Stepwise substitutions in a nanobody against aminopeptidase YpdF

The target is aminopeptidase YpdF from Gammaproteobacteria, and the chain shown may be one domain of it.

Target sequence: MTLLASLRDWLTEQQLDAMVLSSRQNKQPHLGISTGSGYVVISHESAHILLDSRYYADVEARTQGYQLHLLDATGDAANLLI

Starting nanobody, with residues numbered sequentially along the chain: QVQLVESGGGLVQAGDSLRLSCAASGRTNNIFSMGWFRQAPGKERERVASILLFDGTTDYADSVKGRFTISRDNAKRTLYLQMNTLKPEDTAVYYCAAQSLSGRRYWGQGTQVTVSS

The predicted pose of the binder on its target:
Amino acid sequence: MTLLASLRDWLTEQQLDAMVLSSRQNKQPHLGISTGSGYVVISHESAHILLDSRYYADVEARTQGYQLHLLDATGDAANLLI
Amino acid sequence: QVQLVESGGGLVQAGDSLRLSCAASGRTNNIFSMGWFRQAPGKERERVASILLFDGTTDYADSVKGRFTISRDNAKRTLYLQMNTLKPEDTAVYYCAAQSLSGRRYWGQGTQVTVSS
Repeated sequence: MTLLASLRDWLTEQQLDAMVLSSRQNKQPHLGISTGSGYVVISHESAHILLDSRYYADVEARTQGYQLHLLDATGDAANLLI
Repeated sequence: QVQLVESGGGLVQAGDSLRLSCAASGRTNNIFSMGWFRQAPGKERERVASILLFDGTTDYADSVKGRFTISRDNAKRTLYLQMNTLKPEDTAVYYCAAQSLSGRRYWGQGTQVTVSS
């Protein structure tokens, strides 16, 4: 069972739509690096990585199956509109 | 802080439609998910529908699939729930919810939907 499949089973067990991973330890398996900044968001149907410009290109080059979003200096993602 | 205000509830007959609105205000730029929950008297709150703001992916409870549609208007900062073919079982207080990247969840005050047979 893949890491995402295991996390999605857990979402089902907890009756949650999505989870946010913010700790270095929880993010590292998804990012391939250890960083205190940024987020990983996992839903039943999608997976997202949010990183500032320092790490974005490196992580983008090494990951597959995630949609990447660039965080600005305030921690906002340009494409998280409401 | 994020504030959510629901509107559009009311008393309708089975088979009718209603559209609920949820106006969001405050610091909304870190909200990644919004949704509708409902709670009938004596029952636990249940998820009705959700939308991920990243890509618009929606998910629905089985009991409402095909009858309810969640949507948003980003310019108005408003989330909608179109409820068609209403049944008495849909009677509940409906709550708008939003979840931030920091893990905090925000709730509206709720709007009552009552469906008479």

Every structure and every binding effect described here was computed from structure-based models; none was measured.

The first step was p.Ser50Glu, in CDR2. Ser50 barely reached the target's Asp17, a loop residue. The substitution appeared to impair binding to the target in the prediction, so the starting design remained the current lead. The model did not place the Glu50 variant reliably, so its new contacts cannot be read. A likely reason is charge: glutamate and Asp17 are both negative and should repel each other.

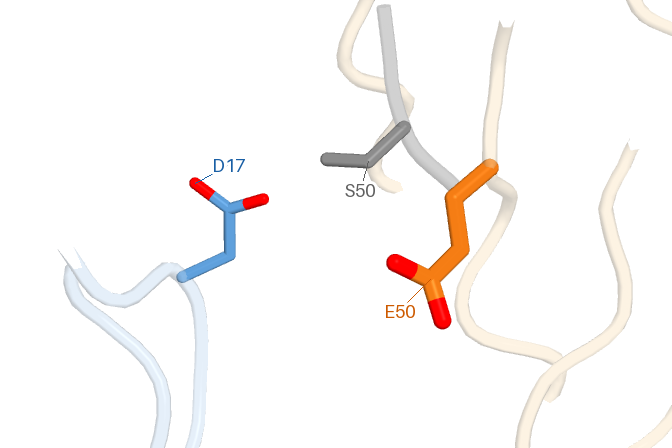
Close-up of p.Ser50Glu near the target's Asp17, with the old side chain in gray, the new one in orange and the target's residue in blue. Throughout, dashed lines are the polar contacts of just the one model drawn; the text counts only contacts that most of the models share.

The next step moved along CDR2 to p.Phe54Lys. Phe54 was packed among the target's Val41, His48, Leu50, His69 and Leu80, a largely hydrophobic patch built mostly from strand residues. For this variant, predicted binding to the target probably deteriorated, and the current lead stayed as it was. No trustworthy placement came out of the model. Lysine carries a charge that a greasy patch would be expected to accommodate poorly.

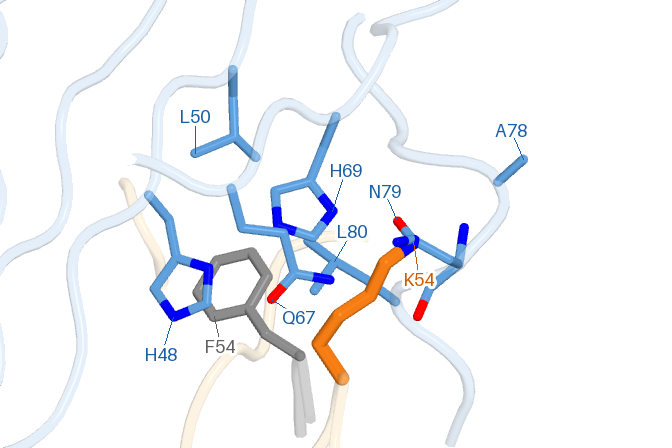
Close-up of p.Phe54Lys, laid onto the earlier design's pose, with the target's His48, Leu50, Gln67, His69, Ala78, Asn79 and Leu80.

The same position was then given the opposite charge, p.Phe54Asp, replacing the same packed phenylalanine. The prediction was again destabilizing for binding, and the substitution was not kept. The complex could not be positioned with confidence. Since lysine and aspartate both fared worse, the sign of the charge probably mattered less than the loss of a large hydrophobic ring.

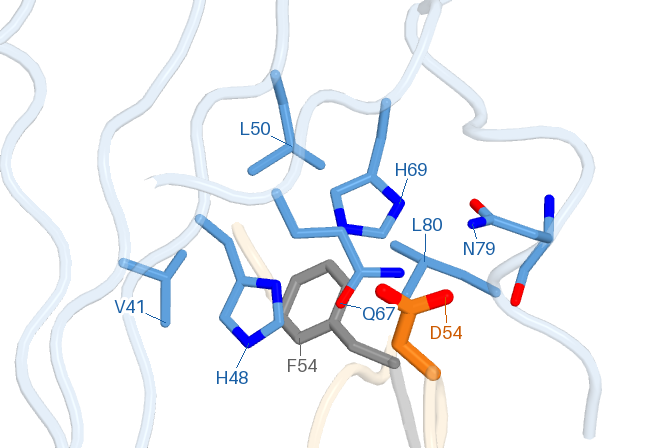
Close-up of p.Phe54Asp, laid onto the earlier design's pose, with the target's Val41, His48, Leu50, Gln67, His69, Asn79 and Leu80.

A third substitution here, p.Phe54Asn, removed the charge but kept the side chain polar and small. The phenylalanine it replaced still had its full set of contacts in the current lead. This variant, too, appeared to impair predicted binding, and the lead did not change. Its pose was uncertain. Charge therefore cannot be the whole explanation; asparagine is simply smaller and more polar than the ring it replaced.

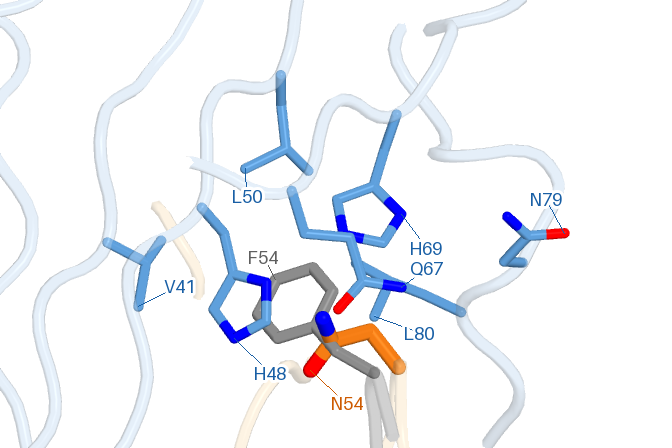
Close-up of p.Phe54Asn with the target's Val41, His48, Leu50, Gln67, His69, Asn79 and Leu80.

The step after that was p.Leu52Asn, also in CDR2. Leu52 made only slight contact with the target's Ala18, Ser43, Ser46 and His48. Predicted binding probably deteriorated, and Leu52 was retained. The model offered no dependable view of Asn52. The loss of a hydrophobic side chain is a possible cause, though the light contacts of Leu52 do not make the case strongly.

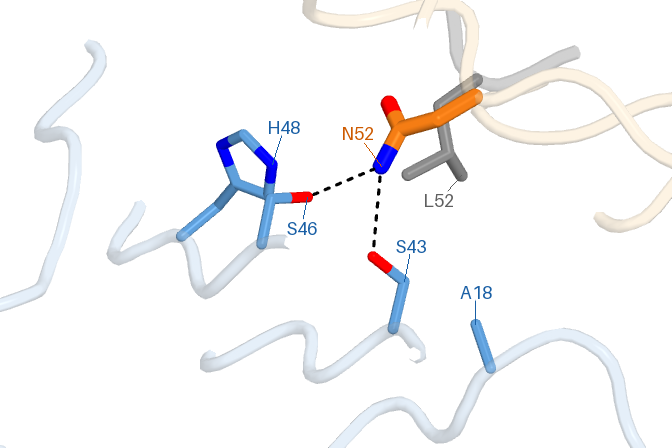
Close-up of p.Leu52Asn with the target's Ala18, Ser43, Ser46 and His48.

Attention then shifted to CDR1 with p.Ile31Tyr. Ile31 sat at the edge of the interface, only grazing the target's Leu80. The substitution was predicted to be neutral for binding, and the current lead was kept. The variant's pose was not reliable enough to show what Tyr31 touched. A residue with so little contact probably had little to lose.

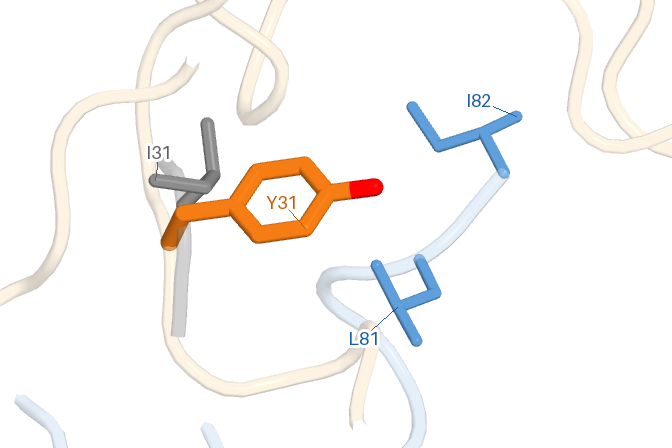
Close-up of p.Ile31Tyr with the target's Leu81 and Ile82.

At the start of CDR1, p.Arg27Lys exchanged one positive side chain for another. Arg27 came only marginally close to the target's Asp76. The substitution appeared to have no real effect on predicted binding, and it was not carried forward. Lys27 did form a salt bridge with Asp76 in the model. The charge was conserved, which may be why so little changed; a newly listed contact does not guarantee a better prediction.

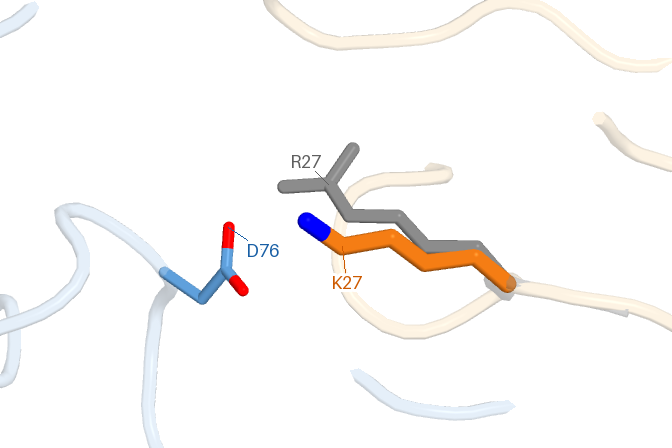
Close-up of p.Arg27Lys with the target's Asp76.

The next step was p.Phe32Met, in CDR1. Phe32 was packed against the target's Ala18, Val20 and Val41, all strand residues. For this variant, predicted binding to the target probably deteriorated, and Phe32 stayed. No confident arrangement of Met32 emerged. Methionine is hydrophobic too, so greasiness alone was evidently not enough; the flat aromatic ring may suit these small side chains better.

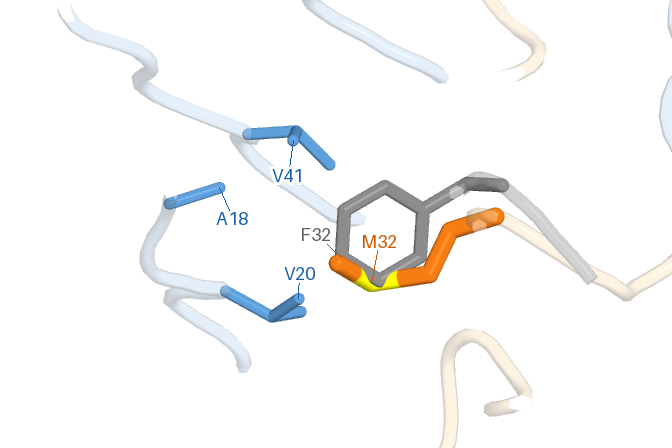
Close-up of p.Phe32Met with the target's Ala18, Val20 and Val41.

Position 50 was then revisited with p.Ser50Asn, replacing the serine that barely met the target's Asp17. The prediction was stabilizing for binding, and p.Ser50Asn was carried forward into a new current lead. Asn50 packed on Asp17, and the whole pose shifted: Phe37, in the framework, now packed on the target's Gln15, Leu16 and Asp17, while Asn29 lost its packing on Asp76 and the binder's Asp59 was no longer close to Asp17. Asparagine is polar and larger than serine but uncharged, so it probably gains contact without the repulsion expected of glutamate.

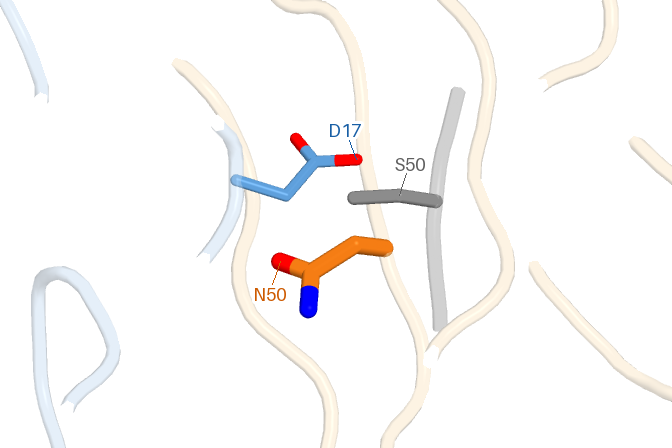
Close-up of p.Ser50Asn with the target's Asp17.

On this new lead, the following step was p.Asn29Leu, in CDR1. Asn29 was now packed on the target's Leu81. The substitution appeared to impair predicted binding severely, and the lead was unchanged. The model gave no settled pose. The contacts do not explain this result: judged by Leu81 alone, a leucine might have seemed a reasonable partner.

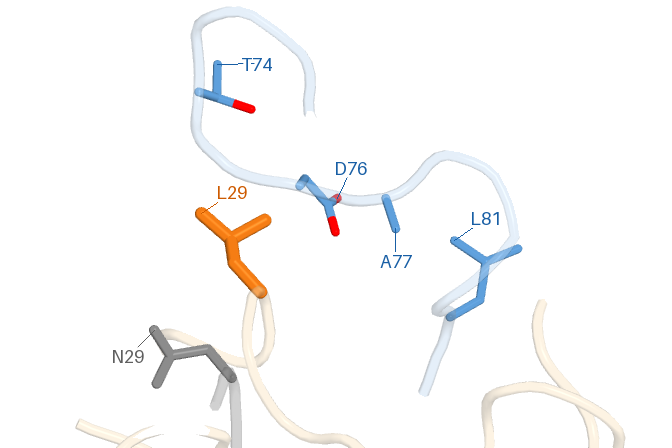
Close-up of p.Asn29Leu with the target's Thr74, Asp76, Ala77 and Leu81.

Next came p.Gly35Tyr, at the end of CDR1. Gly35, which has no side chain beyond hydrogen, lay just within reach of the target's Asp17. Predicted binding probably deteriorated, and the glycine was kept. Tyr35 found no steady contact with the target, and the pose shifted. Asn50 gained a hydrogen bond to Asp17 and Arg27 a salt bridge with Asp76, but Phe32 lost Ala18 and Phe37 lost Gln15 and Leu16. The likely reason is size: a bulky ring where there had been none seems to have displaced better packing.

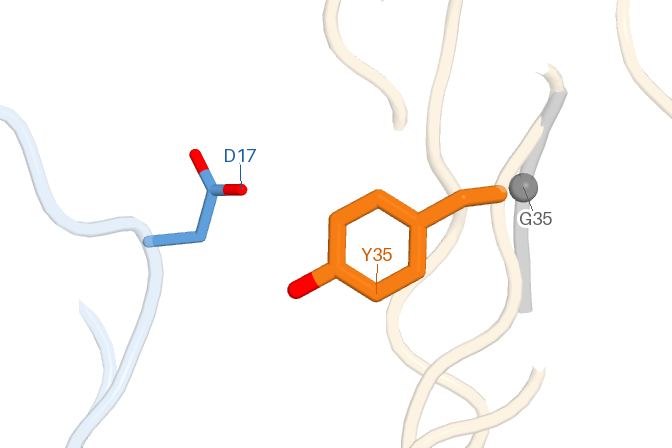
Close-up of p.Gly35Tyr, with the old binder laid onto the new pose, and the target's Asp17.

The step after that was p.Asn50Ile, which replaced the asparagine packed on the target's Asp17. The prediction was strongly destabilizing for binding, and Asn50 remained in the lead. The variant could not be placed with confidence. Isoleucine has a purely hydrocarbon side chain, a poor partner for a charged aspartate.

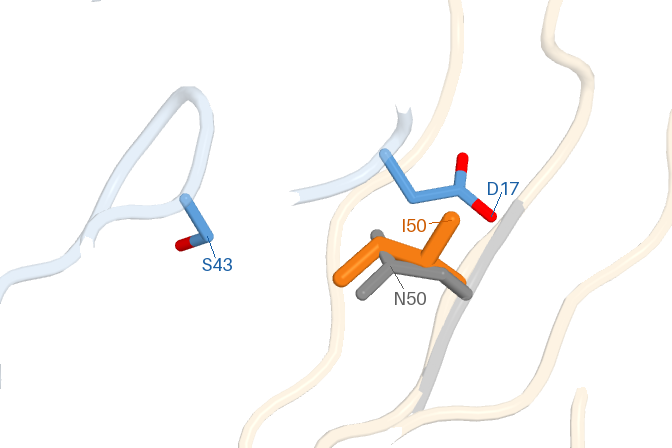
Close-up of p.Asn50Ile, laid onto the earlier design's pose, with the target's Asp17 and Ser43.

Further along CDR2, p.Thr57Phe was tried. Thr57 had only faint contact with the target's Ser46, His48 and Gln67. The substitution appeared to impair predicted binding, and it was not kept. Phe57 packed on the target's Glu45, while Arg47 lost its packing on Asp17. A hydrophobic ring against a charged glutamate is probably a weak match, and the contact elsewhere was lost as well.

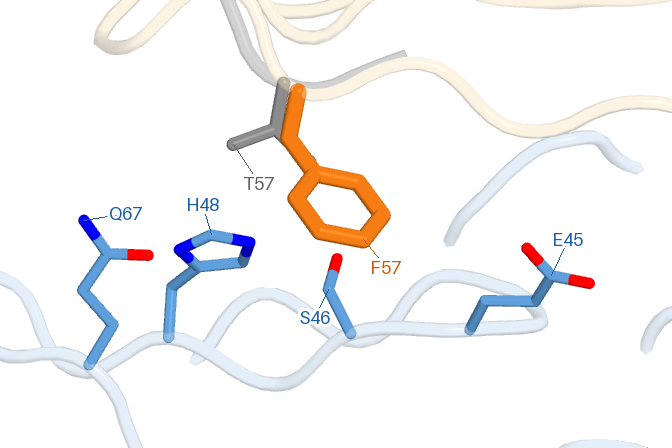
Close-up of p.Thr57Phe with the target's Glu45, Ser46, His48 and Gln67.

In CDR3, the next step was p.Gln99Glu. The side chain of Gln99 hydrogen-bonded to the backbone of the target's Ala18. For this variant, predicted binding probably deteriorated by a wide margin, and Gln99 was retained. The model was unsure where the variant sat. The two side chains are nearly the same size, so the added negative charge, close to the target's Asp17, is the likeliest culprit.

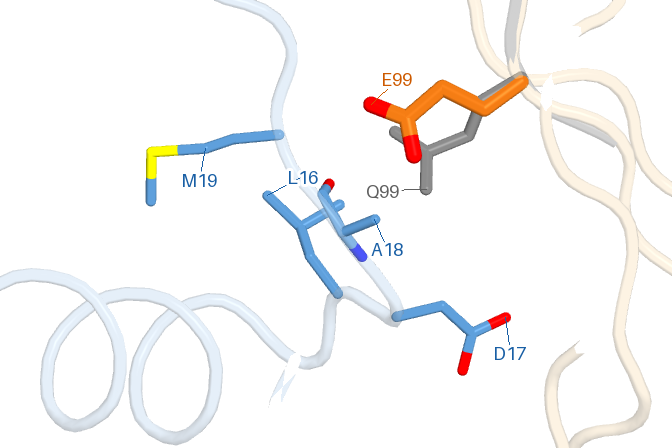
Close-up of p.Gln99Glu, laid onto the earlier design's pose, with the target's Leu16, Asp17, Ala18 and Met19.

Position 52 came up again with p.Leu52Ile. In the current lead, Leu52 packed on the target's His48. The prediction was stabilizing for binding, and p.Leu52Ile joined p.Ser50Asn in the new lead. Ile52 packed on both Ser43 and His48. Around it, the backbone of Arg47 hydrogen-bonded to Gln15, Thr57 packed on Glu45 and Asp59 on His44, while Phe37 lost Gln15 and Leu16 and Asp55 lost His69. Leucine and isoleucine are equally greasy, so the difference probably lies in side-chain shape.

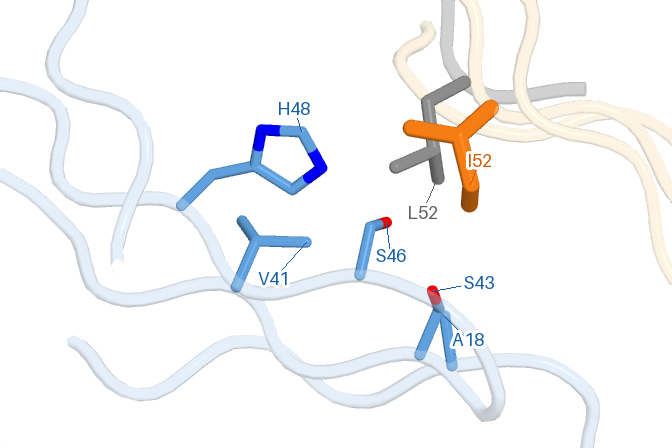
Close-up of p.Leu52Ile with the target's Ala18, Val41, Ser43, Ser46 and His48.

With that lead in place, the next step was p.Phe32Tyr, which adds a hydroxyl to the ring packed on the target's Ala18, Val20 and Val41. The substitution appeared to impair predicted binding greatly, and Phe32 was kept. Tyr32 still packed on Val20 and Val41 but no longer on Ala18. Arg27 and Asn29 gained contacts with Asp76, whereas Arg47 lost its hydrogen bond to Gln15 and its packing on His44, and Phe37 lost Asp17. The hydroxyl had no listed hydrogen-bond partner on the target, which may have been costly among hydrophobic residues.

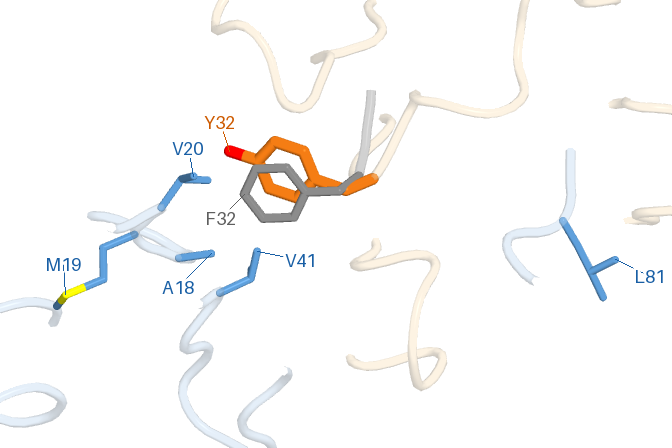
Close-up of p.Phe32Tyr with the target's Ala18, Met19, Val20, Val41 and Leu81.

Back in CDR2, the step was p.Asp55Ala. Asp55 hydrogen-bonded to the target's Gln67 and packed on it. Predicted binding probably improved by a large margin, and the substitution was carried forward alongside p.Ser50Asn and p.Leu52Ile. Ala55 itself barely brushed His48, Gln67 and His69, and packing by Ile52 on His48, Thr57 on Glu45 and Leu101 on Leu50 was lost. In exchange, the side chain of Asp59 hydrogen-bonded to Ser43 and to the backbone of Glu45, and Phe37 regained Leu16. Those new bonds may account for part of the gain, but the contacts do not fully explain its size.

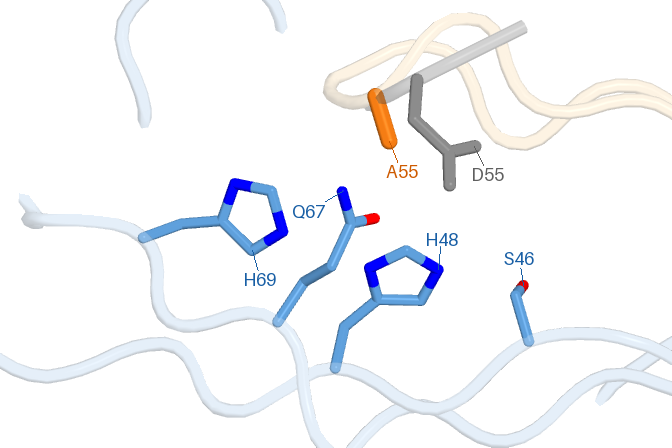
Close-up of p.Asp55Ala with the target's Ser46, His48, Gln67 and His69.

The substitution p.Phe32Tyr was then repeated on this changed background, where Phe32 again packed on the target's Ala18, Val20 and Val41. This time it was predicted to be neutral for binding, and the lead kept its phenylalanine. Tyr32 packed on Val20 and Val41 and its side chain hydrogen-bonded to the backbone of Val20; Gln99 also bonded to the backbone of Ala18. A partner for the hydroxyl may have offset its cost here, which shows that a substitution's effect can depend on the design around it.

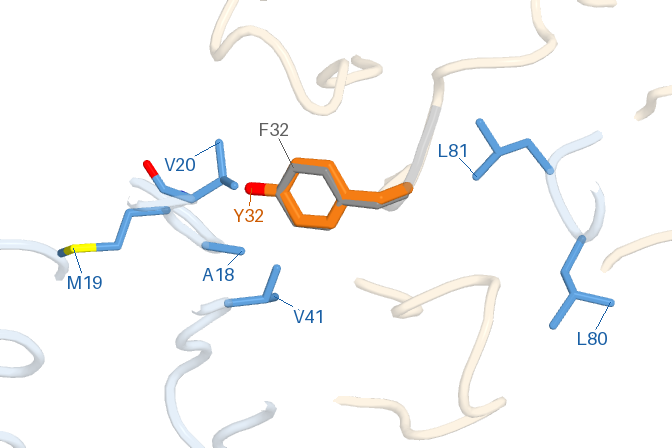
Close-up of p.Phe32Tyr in the later design with the target's Ala18, Met19, Val20, Val41, Leu80 and Leu81.

The following step was p.Gly103Ala, in CDR3. Gly103 made only slight contact with the target's Val20. The substitution appeared to have no appreciable effect on predicted binding, and it was not adopted. Ala103 touched Val20 just as lightly, although Gln99 again gained its bond to the backbone of Ala18. Adding one small methyl group at a lightly used position probably changed little.

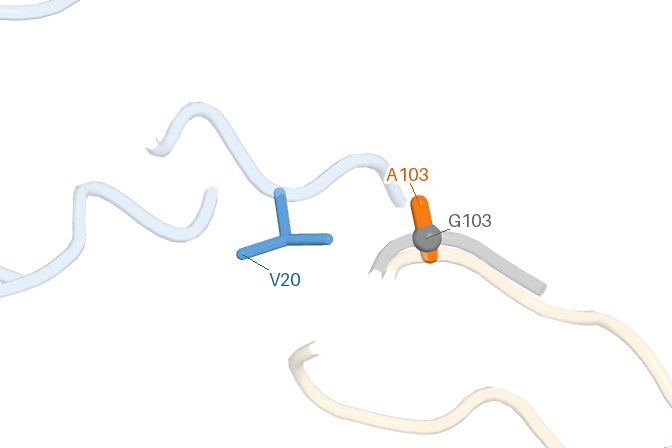
Close-up of p.Gly103Ala with the target's Val20.

That was the last step. The best design overall was the lead carrying p.Ser50Asn/p.Leu52Ile/p.Asp55Ala, predicted to bind far better than the starting nanobody.

Final nanobody sequence: QVQLVESGGGLVQAGDSLRLSCAASGRTNNIFSMGWFRQAPGKERERVANIILFAGTTDYADSVKGRFTISRDNAKRTLYLQMNTLKPEDTAVYYCAAQSLSGRRYWGQGTQVTVSS

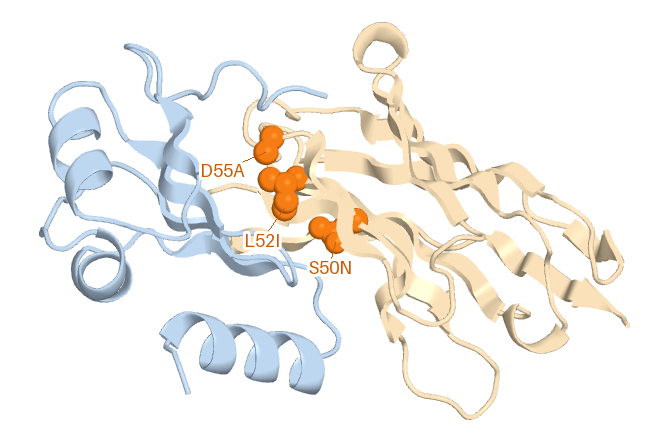
The whole final complex, with the target in pale blue, the binder in pale orange and the side chains that differ from the start as orange spheres.

Taken together, the predictions favor a binder that places aromatic rings on this target's hydrophobic strands and polar, uncharged groups near Asp17. Position 54 should hold a large hydrophobic side chain such as phenylalanine, set among Val41, His48, Leu50, His69 and Leu80; lysine, aspartate and asparagine all fared worse. Position 32 favors phenylalanine against Ala18, Val20 and Val41. Methionine was worse there, and tyrosine ranged from far worse to neutral depending on the background.

Facing Asp17, position 50 favors asparagine over serine, while glutamate and isoleucine are best avoided. Position 99 favors neutral glutamine over glutamate, and position 35 favors glycine over tyrosine. Position 52 favors a hydrophobic side chain, with isoleucine ahead of leucine and asparagine worse than leucine. Alanine was preferred to aspartate at position 55, though the reason remains partly open. Asparagine is the safer choice at position 29 and threonine at position 57, each against the single alternative tried.

Positions 27, 31 and 103 tolerated the changes made to them. In the final model, Arg105 forms a salt bridge with Asp17, Lys65 forms one with Glu45, and Asp59 hydrogen-bonds to Ser43 and the backbone of Glu45. These three look worth keeping, but none was varied, so their importance is an inference from contacts alone.